The target is a heavy-metal-associated domain-containing protein from Bacillus.

Target sequence: MEKEILKINAMTCNGCGNKVRKVVEGLGAQVSIDIPTRTVEVLYDEVLVTSKQIKDAIESVGYKVS

Starting antibody Fv, numbered sequentially along each chain: VH: QVQLQESGPGLVKPSETLSLTCTVSGGSISSSNAIYGWIRQPPGKGLEWIGSINSIGSTLYNPSLKSRVTISVDTSKNQFSLKMNSMTAADTAVYYCARPATTPRRLRGRLRSELEQYWGQGTLVTVSS VL: QSALTQPPSVSGAPGQRVAISCTGSSAIIGDDSHVHWYQQLPRTAPKLLIYGKNYRASGVPDRFSGSQSGTSASLVITGLQPEDEADYFCQSLDSKILSYVFGTGTKVTVL

A model of the two together, with the target as the first chain:
């Protein structure tokens, strides 16, 4: 299991956060979102999904990862 | 042990909607962060991922099927389901429900070679007049 | 039409080595992706055989191994046994379209 903290500057509201959460959870990862700091904590099994795949998925729904 | 079982009609007429249900036993959908999926296999052909859903209803769909597929979850019945509109003969297949491999909570971080996966036995759906 | 291509069939005598290729684009197979392998015995559901490039699932004999390099992955069976006669599928995630993709499938025949 790996942990990664991502910064997403465009994630400014709960609706934005829900879109990011849904796509990350759709890949089988656990996610915690903090809107005030615009950060996403991702816990995932690196043998099943990669950090790049998680970042690609977030960007595919319109949110750039810093 | 977790078990998955497909249920629904084995025969669907062209243009009608397929409706399948997967019942989960031996574990709770709401108490896990697992992903549940639908996969199909036309007779004598390969596997095709249809889509997936988690316990709170977040879905992913195969882009080639997305316009006519809906996957839903009912945690009170411990079930998830598939609806597929506008069925044609090309949709004749064995339909599987599955919980893809995940690390068990009590084994997390201890043994990477121990993953849980569960598949239903599959149900043949024939599209014919 | 799968984006992951496998040979339709391979065969070998008992005790021989067979290899099954799985090829795709860099969007589906690359250094930042994992190819999984499933075994499907006749009239049964598929089961996970190899995951994360080269890890064996629980209960899988060590004569099964996986490897991945570039845009290609390989499943190798050494010491081929009659019970290895099955269909084999590779699988990966295309993260740009958020789709899980299975390979075209390979039938292994034990002569």

All structures and binding effects described here come from computational models, and none is an experimental observation.

## Mutant 1: heavy-chain 103 and 115, light-chain 51

Heavy-chain T103V/L115D with light-chain Y51R underperforms the starting design, the initial baseline, in silico. Valine lacks the hydroxyl with which heavy-chain Thr103 can hydrogen-bond to target Asp45, and heavy-chain Asp115 finds no stable partner. In the light-chain framework, Arg51 still lies against target Val47 and adds Leu48, which light-chain His34 releases. The lost hydrogen bond is a plausible cost, although no edit is tested separately.

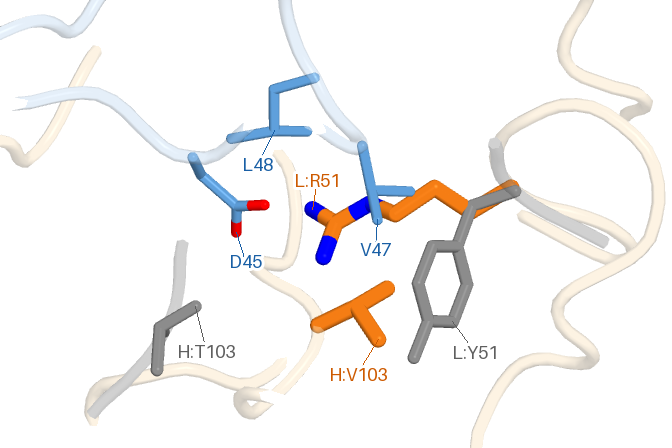
Light-chain Y51R and heavy-chain T103V near target Asp45, Val47 and Leu48, with old side chains gray, new ones orange and target residues blue. Throughout, dashed lines are the polar contacts of just the one model drawn; some don't hold up in repeat predictions, and the text doesn't count them.

## Mutant 2: light-chain 32

Light-chain D32V is predicted to be neutral and is not retained. Both aspartate and valine at this CDR-L1 position rest against target Lys52 and hydrogen-bond to target Thr50 through their backbone. A main-chain bond needs no particular side chain, which probably explains the tolerance.

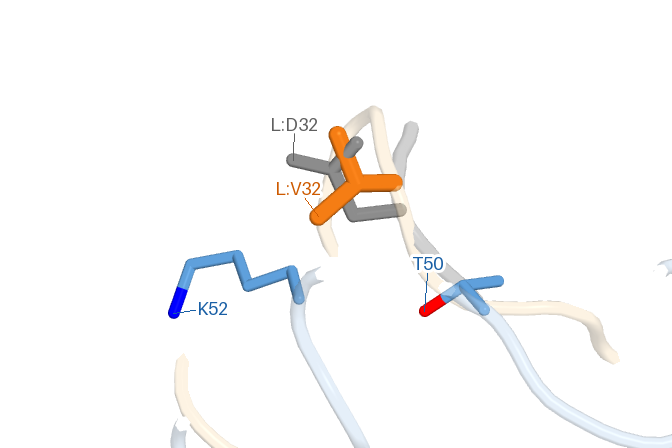
Light-chain D32V beside target Thr50 and Lys52.

## Mutant 3: heavy-chain 56, 58 and 60, light-chain 95

Combining heavy-chain I56L/S58G/L60W with light-chain S95F is expected to hurt severely, and the complex cannot be modelled reliably. In the baseline, heavy-chain Leu60 covers target Gly26, while light-chain Ser95 meets target Gln53 and hydrogen-bonds to Asp56. Large aromatic rings may crowd these helical surfaces, but no dependable geometry is available to confirm it.

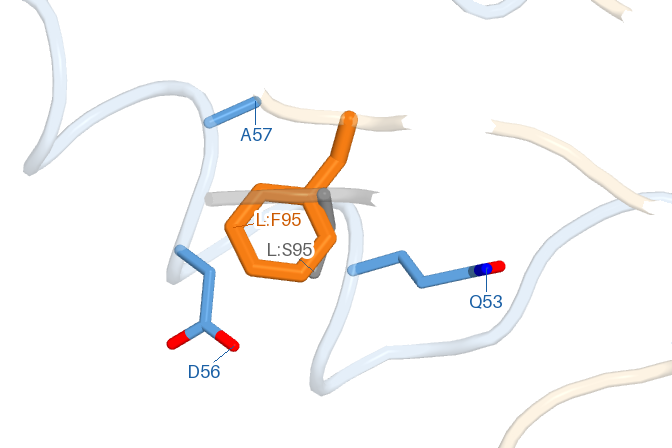
Light-chain S95F with target Gln53, Asp56 and Ala57.

## Mutant 4: light-chain 93

The single edit L93D in the light chain is predicted to be strongly deleterious. The original CDR-L3 leucine touches target Leu27 and Gln53, bridging two helices, whereas the mutant has no well-defined binding mode. Aspartate probably both removes nonpolar packing and places a charge where shedding water is costly.

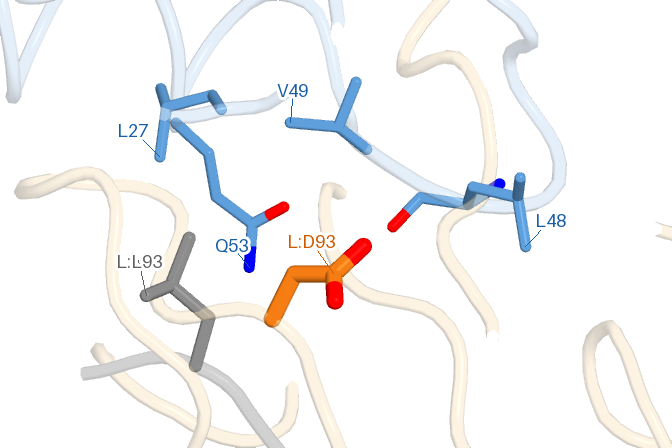
Light-chain L93D, superimposed on the baseline pose, among target Leu27, Leu48, Val49 and Gln53.

## Mutant 5: heavy-chain 32

Heavy-chain S32R outperforms the baseline in silico. Serine at this CDR-H1 position has no lasting contact, but the longer arginine reaches Gln30 on a target strand. Elsewhere in the heavy chain, Asn54 gains a hydrogen bond to the backbone of target Glu25, Thr102 gains one to target Asp45, and Pro100 meets target Leu48 as light-chain His34 leaves it. The benefit may therefore include a small resettling of the whole interface. This mutant becomes the baseline.

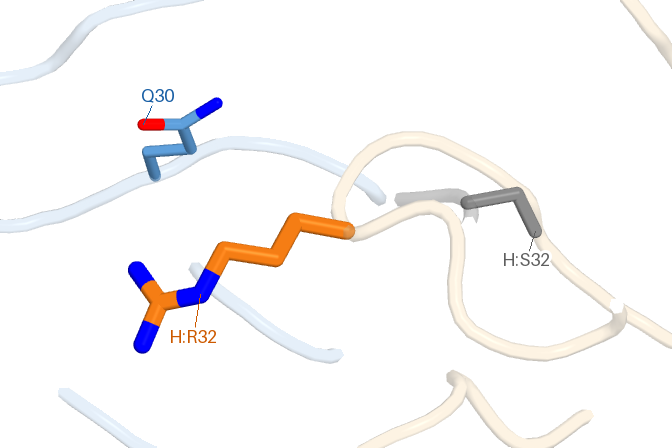
Heavy-chain S32R next to target Gln30, with the previous binder superimposed on the new pose.

## Mutant 6: heavy-chain 54, light-chain 92 and 93

Heavy-chain N54K together with light-chain S92I/L93Y underperforms by a wide margin in silico, with no credible placement on the target. Light-chain Ser92 has no steady contact to lose, but heavy-chain Asn54 bonds to the target Glu25 backbone and light-chain Leu93 sits against target Leu27 and Gln53. Larger residues could disturb either site.

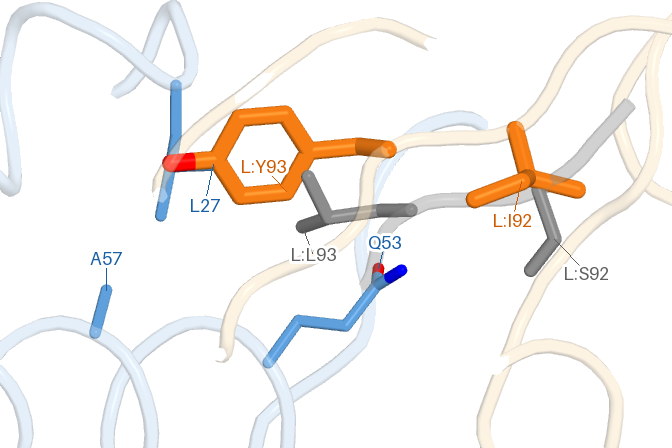
Light-chain S92I/L93Y facing target Leu27, Gln53 and Ala57.

## Mutant 7: heavy-chain 33

A neutral effect is predicted for heavy-chain N33F. Asparagine hydrogen-bonds to target Gln30, whereas phenylalanine spreads across target Met1, Gln30, Leu43, Tyr44 and Asp45, and heavy-chain Arg32 takes over the bond to Gln30. The contacts do not explain why this broader footprint brings no net gain. The baseline keeps its asparagine.

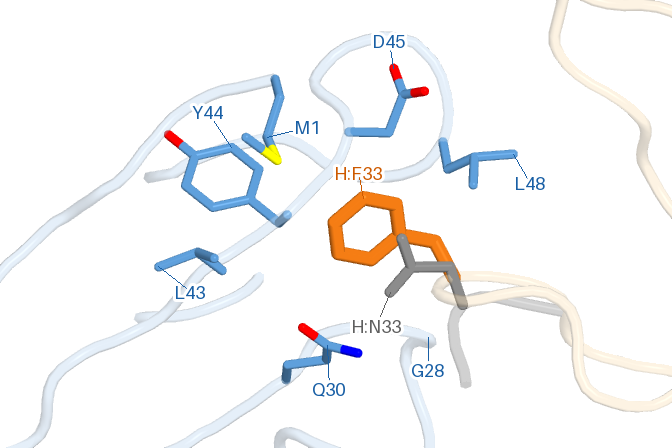
Heavy-chain N33F amid target Met1, Gln30, Leu43, Tyr44 and Asp45.

## Mutant 8: heavy-chain 60, light-chain 93 and 96

Heavy-chain L60V with light-chain L93N/K96L is predicted to be highly deleterious, leaving the orientation of the Fv uncertain. Both replaced leucines contact target Leu27 in the baseline, while light-chain Lys96 only grazes target Ser60. Asparagine is uncharged, so the resemblance to L93D suggests that losing the leucine matters even without an added charge, though the accompanying edits may contribute.

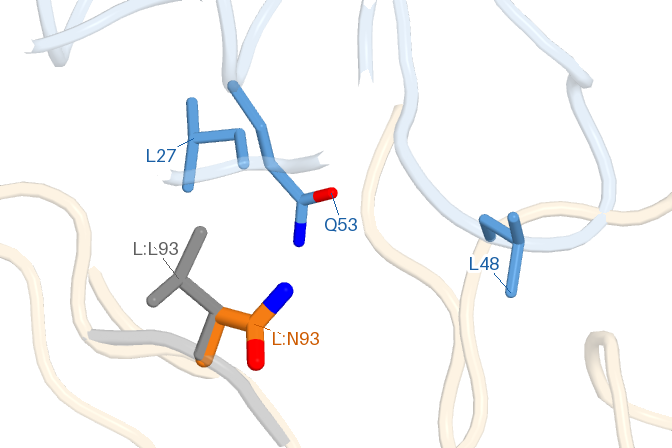
Light-chain L93N, overlaid on the baseline pose, with target Leu27, Leu48 and Gln53.

## Mutant 9: heavy-chain 60 and 102, light-chain 33 and 98

Heavy-chain L60F/T102V plus light-chain S33D/L98V is expected to hurt greatly. In the heavy chain, Phe60 exchanges target Leu27 for Lys22 and Val23, Val102 cannot keep the hydrogen bond to target Asp45, and Ser58 loses its bond to target Glu25. The shorter light-chain Val98 retains target Ala57 but no longer reaches Val23. A new salt bridge from light-chain Asp33 to target Lys52 apparently cannot offset these losses.

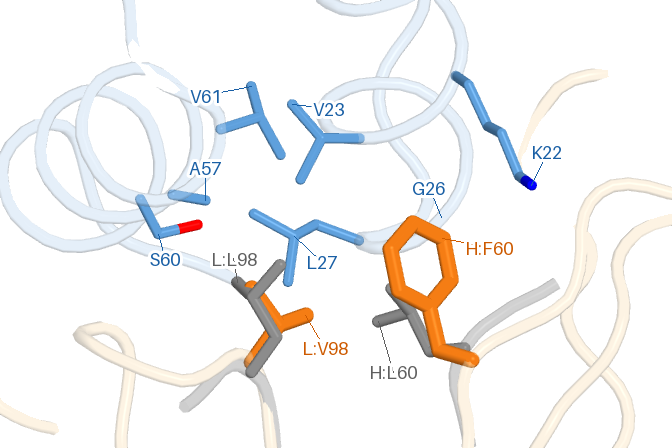
Light-chain L98V and heavy-chain L60F around target Lys22, Val23, Gly26, Leu27 and Ala57.

## Mutant 10: heavy-chain 32

Heavy-chain R32H underperforms in silico. Histidine, shorter and mostly uncharged, does not engage target Gln30 as arginine does. Heavy-chain Pro100 and Thr102 also let go of target Leu48 and Asp45, respectively, while light-chain Tyr55 and Lys96 pick up target Val47 and Asp56. This partial reversal of mutant 5 suggests that the arginine helps to seat the heavy chain.

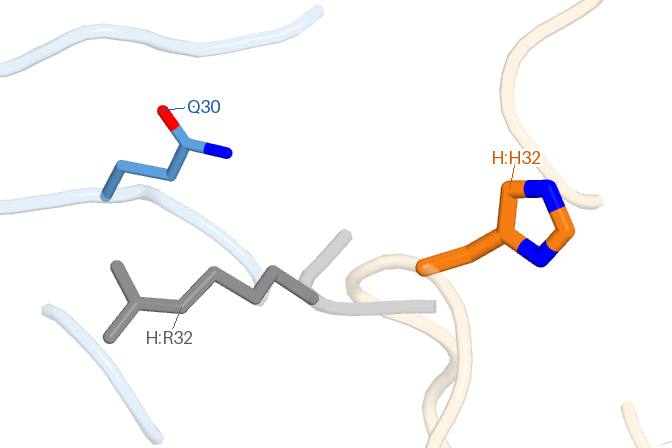
Heavy-chain R32H opposite target Gln30.

## Mutant 11: heavy-chain 52 and 102, light-chain 32 and 96

The combination of heavy-chain S52F/T102V and light-chain D32Y/K96Y is predicted to be deleterious. The light-chain tyrosines merely reproduce the earlier contacts, and heavy-chain Phe52 finds none that persists. Heavy-chain Val102 lies against target Asp45, Val47 and Leu48 without the threonine's hydrogen bond, and heavy-chain Asn54 loses its bond to the target Glu25 backbone. These polar losses are the likeliest explanation.

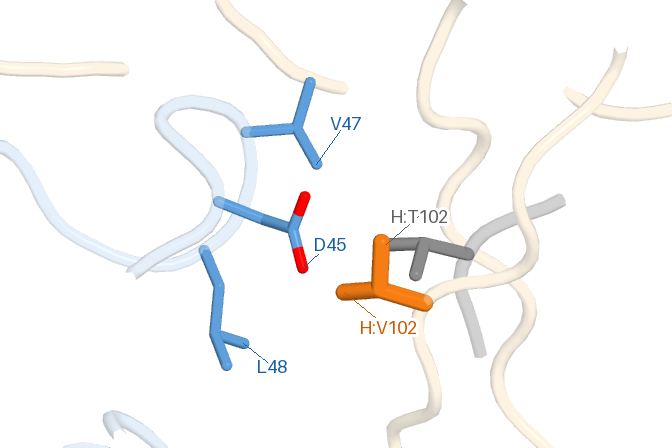
Heavy-chain T102V alongside target Asp45, Val47 and Leu48.

## Mutant 12: heavy-chain 33, 35 and 102, light-chain 32

Heavy-chain N33T/I35P/T102W with light-chain D32L is expected to hurt. Light-chain Leu32 preserves the existing contacts, and heavy-chain Thr33 touches target Gly28 and Gln30 without a hydrogen bond. Heavy-chain Pro35 abandons target Leu27 and Gly28, while the bulky Trp102 loses target Asp45 and only brushes Leu48. Target Glu25 exchanges its hydrogen bonds with heavy-chain Asn54 and Ser58 for a salt bridge with heavy-chain Arg32, which now lies near the like charge of target Arg21.

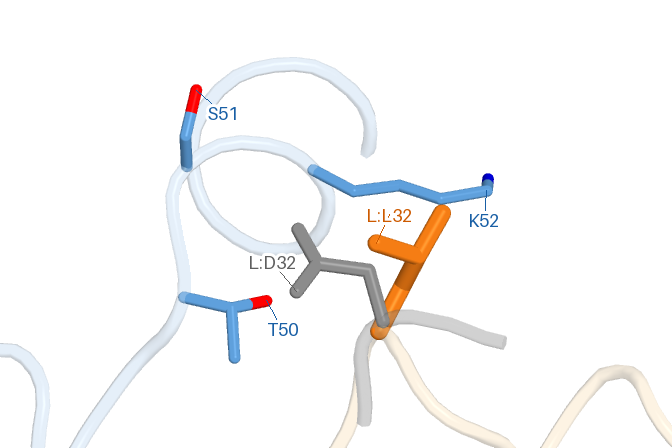
Light-chain D32L near target Thr50, Ser51 and Lys52.

## Mutant 13: light-chain 98

Light-chain L98G underperforms drastically in silico, and no trustworthy complex emerges. The baseline leucine spans target Val23 and Ala57, which lie on separate helices. Glycine has no side chain to cover this nonpolar patch, so the isolated edit points to the leucine as a hydrophobic anchor, although added loop flexibility may also matter.

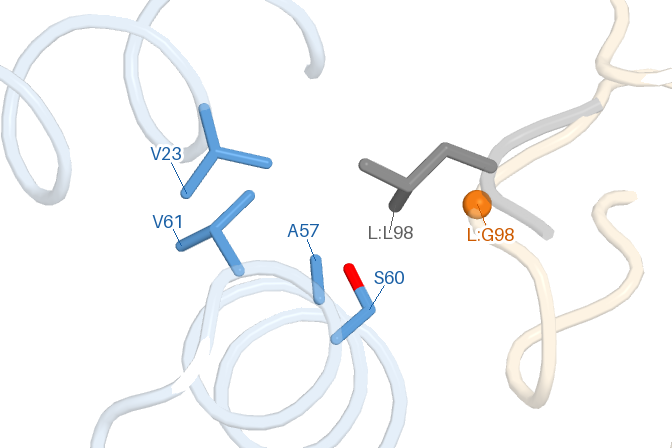
Light-chain L98G with target Val23, Ala57, Ser60 and Val61.

## Mutant 14: heavy-chain 35, 58 and 113, light-chain 100

A deleterious effect is predicted for heavy-chain I35T/S58R/S113Y with light-chain Y100S. Heavy-chain Arg58 turns a hydrogen bond with target Glu25 into a salt bridge. However, heavy-chain Thr35 only skims target Leu27 and Gly28, heavy-chain Tyr113 forfeits the serine's hold on target Asp45 and Val47, and light-chain Ser100 loses a marginal contact with target Leu27. As in mutant 9, an added charge pair seems insufficient to repay losses elsewhere.

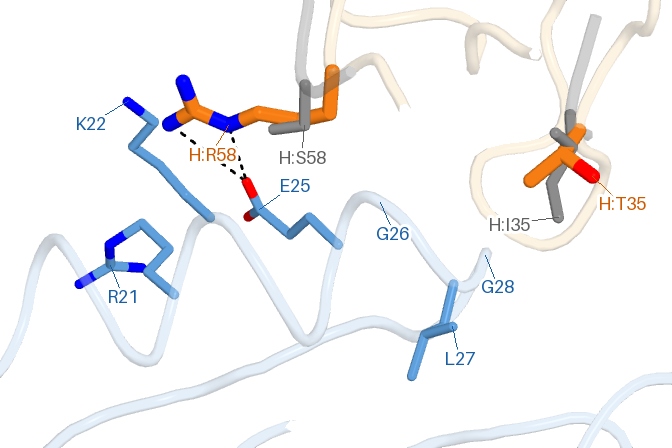
Heavy-chain I35T/S58R beside target Lys22, Glu25, Leu27 and Gly28.

## Mutant 15: heavy-chain 33, light-chain 32 and 95

Heavy-chain N33F joined by light-chain D32G/S95T is predicted to be beneficial. Heavy-chain Phe33 again covers the target patch around Met1 and Leu43, with heavy-chain Arg32 bonding to target Gln30. Light-chain Gly32 leaves target Lys52 but keeps its backbone bond to Thr50. Light-chain Thr95 stays against target Gln53 and Asp56, trading the hydrogen bond with Asp56 for one from its backbone to target Ser60. Since N33F alone is neutral, the gain probably involves the light-chain edits or the combination. All three enter the baseline.

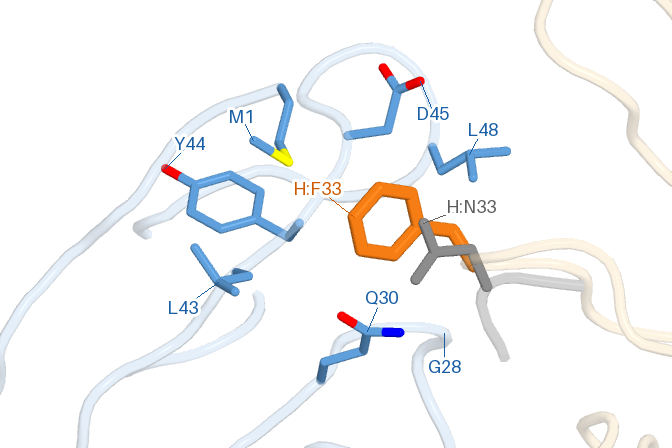
Heavy-chain N33F against target Met1, Gln30, Leu43, Tyr44 and Asp45.

## Mutant 16: heavy-chain 54, 56 and 113, light-chain 34

Heavy-chain N54S/I56S/S113R with light-chain H34Y is expected to help. In the heavy chain, Ser54 preserves the bond to the target Glu25 backbone, Ser56 settles against the same glutamate, and Arg113 replaces a hydrogen bond to target Asp45 with a salt bridge while still touching Val47. Light-chain Tyr34 keeps the bond to the target Glu46 backbone, and its larger ring lines the loop from Glu46 to Thr50. No edit can be credited alone, but together they extend the interface while keeping its existing partners. All four are carried forward.

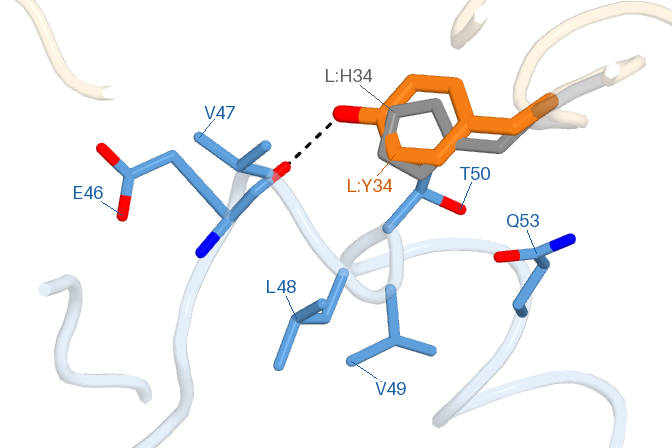
Light-chain H34Y along target Glu46 to Thr50.

## Mutant 17: heavy-chain 33, 35 and 113, light-chain 93

Heavy-chain F33T/I35H/R113N with light-chain L93Y underperforms the new baseline in silico. In the heavy chain, Thr33 gives up most of the ring's footprint, Asn113 and Thr102 make no bond to target Asp45, and His35 trades target Leu27 for a bond to the Glu25 backbone. Light-chain Tyr93 keeps target Leu27 but not Gln53. Tyrosine can thus be accommodated here, so it need not be the sole cause of the result in mutant 6.

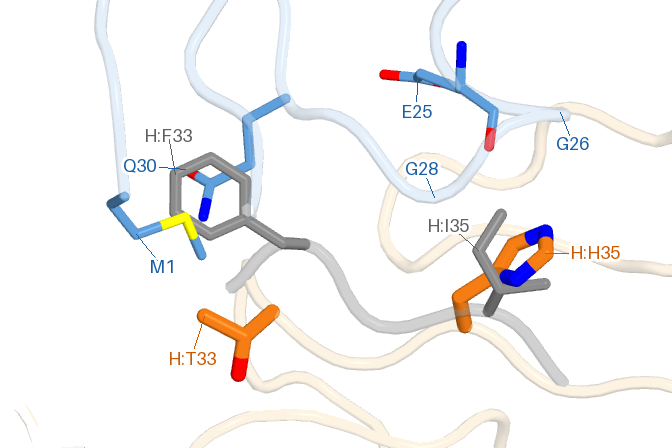
Heavy-chain F33T/I35H near target Met1, Glu25, Gly28 and Gln30, with the previous binder superimposed on the new pose.

## Mutant 18: heavy-chain 32 and 102, light-chain 34

Heavy-chain R32G/T102R with light-chain Y34H is predicted to be deleterious. Heavy-chain Gly32 loses target Met1 and Gln30, and the neighbouring Phe33 and Ile35 shed some packing. Heavy-chain Arg102 scarcely reaches target Asp45 despite its complementary charge, although heavy-chain Thr103 now bonds there. Light-chain His34 keeps its hydrogen bond but covers less of target Glu46. Any of these losses may contribute.

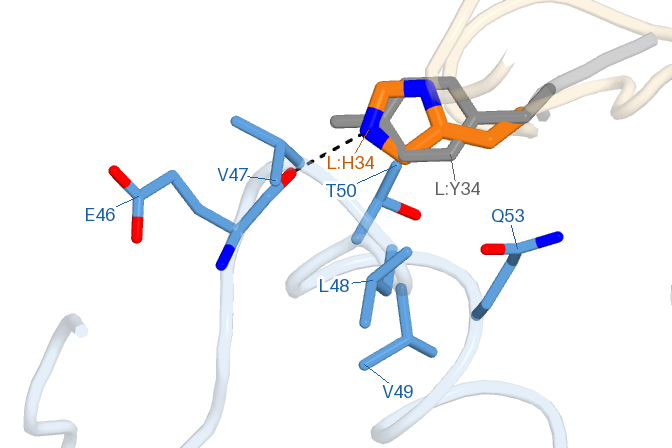
Light-chain Y34H beside target Glu46 to Thr50.

## What the target asks of a binder

The best design is mutant 16, which far outperforms the starting Fv in silico and has a confidently modelled interface. It carries heavy-chain S32R/N33F/N54S/I56S/S113R and light-chain D32G/H34Y/S95T.

Final sequence: VH: QVQLQESGPGLVKPSETLSLTCTVSGGSISSRFAIYGWIRQPPGKGLEWIGSISSSGSTLYNPSLKSRVTISVDTSKNQFSLKMNSMTAADTAVYYCARPATTPRRLRGRLRRELEQYWGQGTLVTVSS VL: QSALTQPPSVSGAPGQRVAISCTGSSAIIGDGSYVHWYQQLPRTAPKLLIYGKNYRASGVPDRFSGSQSGTSASLVITGLQPEDEADYFCQSLDTKILSYVFGTGTKVTVL

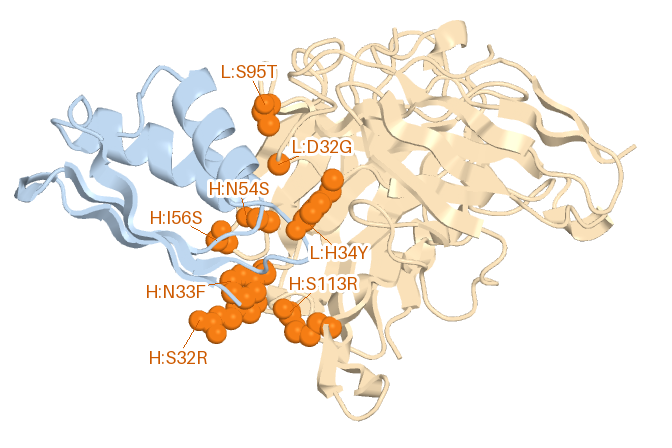
The final complex, with the target pale blue, the binder pale orange and side chains that differ from the start as orange spheres.

The predictions favor aliphatic side chains against the target's helices. Light-chain Leu93, on target Leu27 and Gln53, and light-chain Leu98, on target Val23 and Ala57, have the clearest support, because a single edit at either is very costly. Heavy-chain Ile35 and Leu60 appear to play a similar part around target Gly26 to Gly28. Single edits also favor a long arginine at heavy-chain 32 to reach target Gln30.

Combined edits suggest that target Asp45 is best met by a hydroxyl at heavy-chain 102 and an arginine at heavy-chain 113, and target Glu25 by small polar residues at heavy-chain 54, 56 and 58. Aromatic rings fit at heavy-chain 33 and light-chain 34, though neither shows a benefit in isolation. Light-chain 95 suits serine or threonine, while light-chain 32 bonds through its backbone and accepts varied side chains.

The predictions disfavor shrinking the anchoring leucines or making them polar, replacing heavy-chain Thr102, and combinations that put aromatic bulk at heavy-chain 60 or light-chain 95. New salt bridges appear worthwhile only when the surrounding packing and hydrogen bonds survive.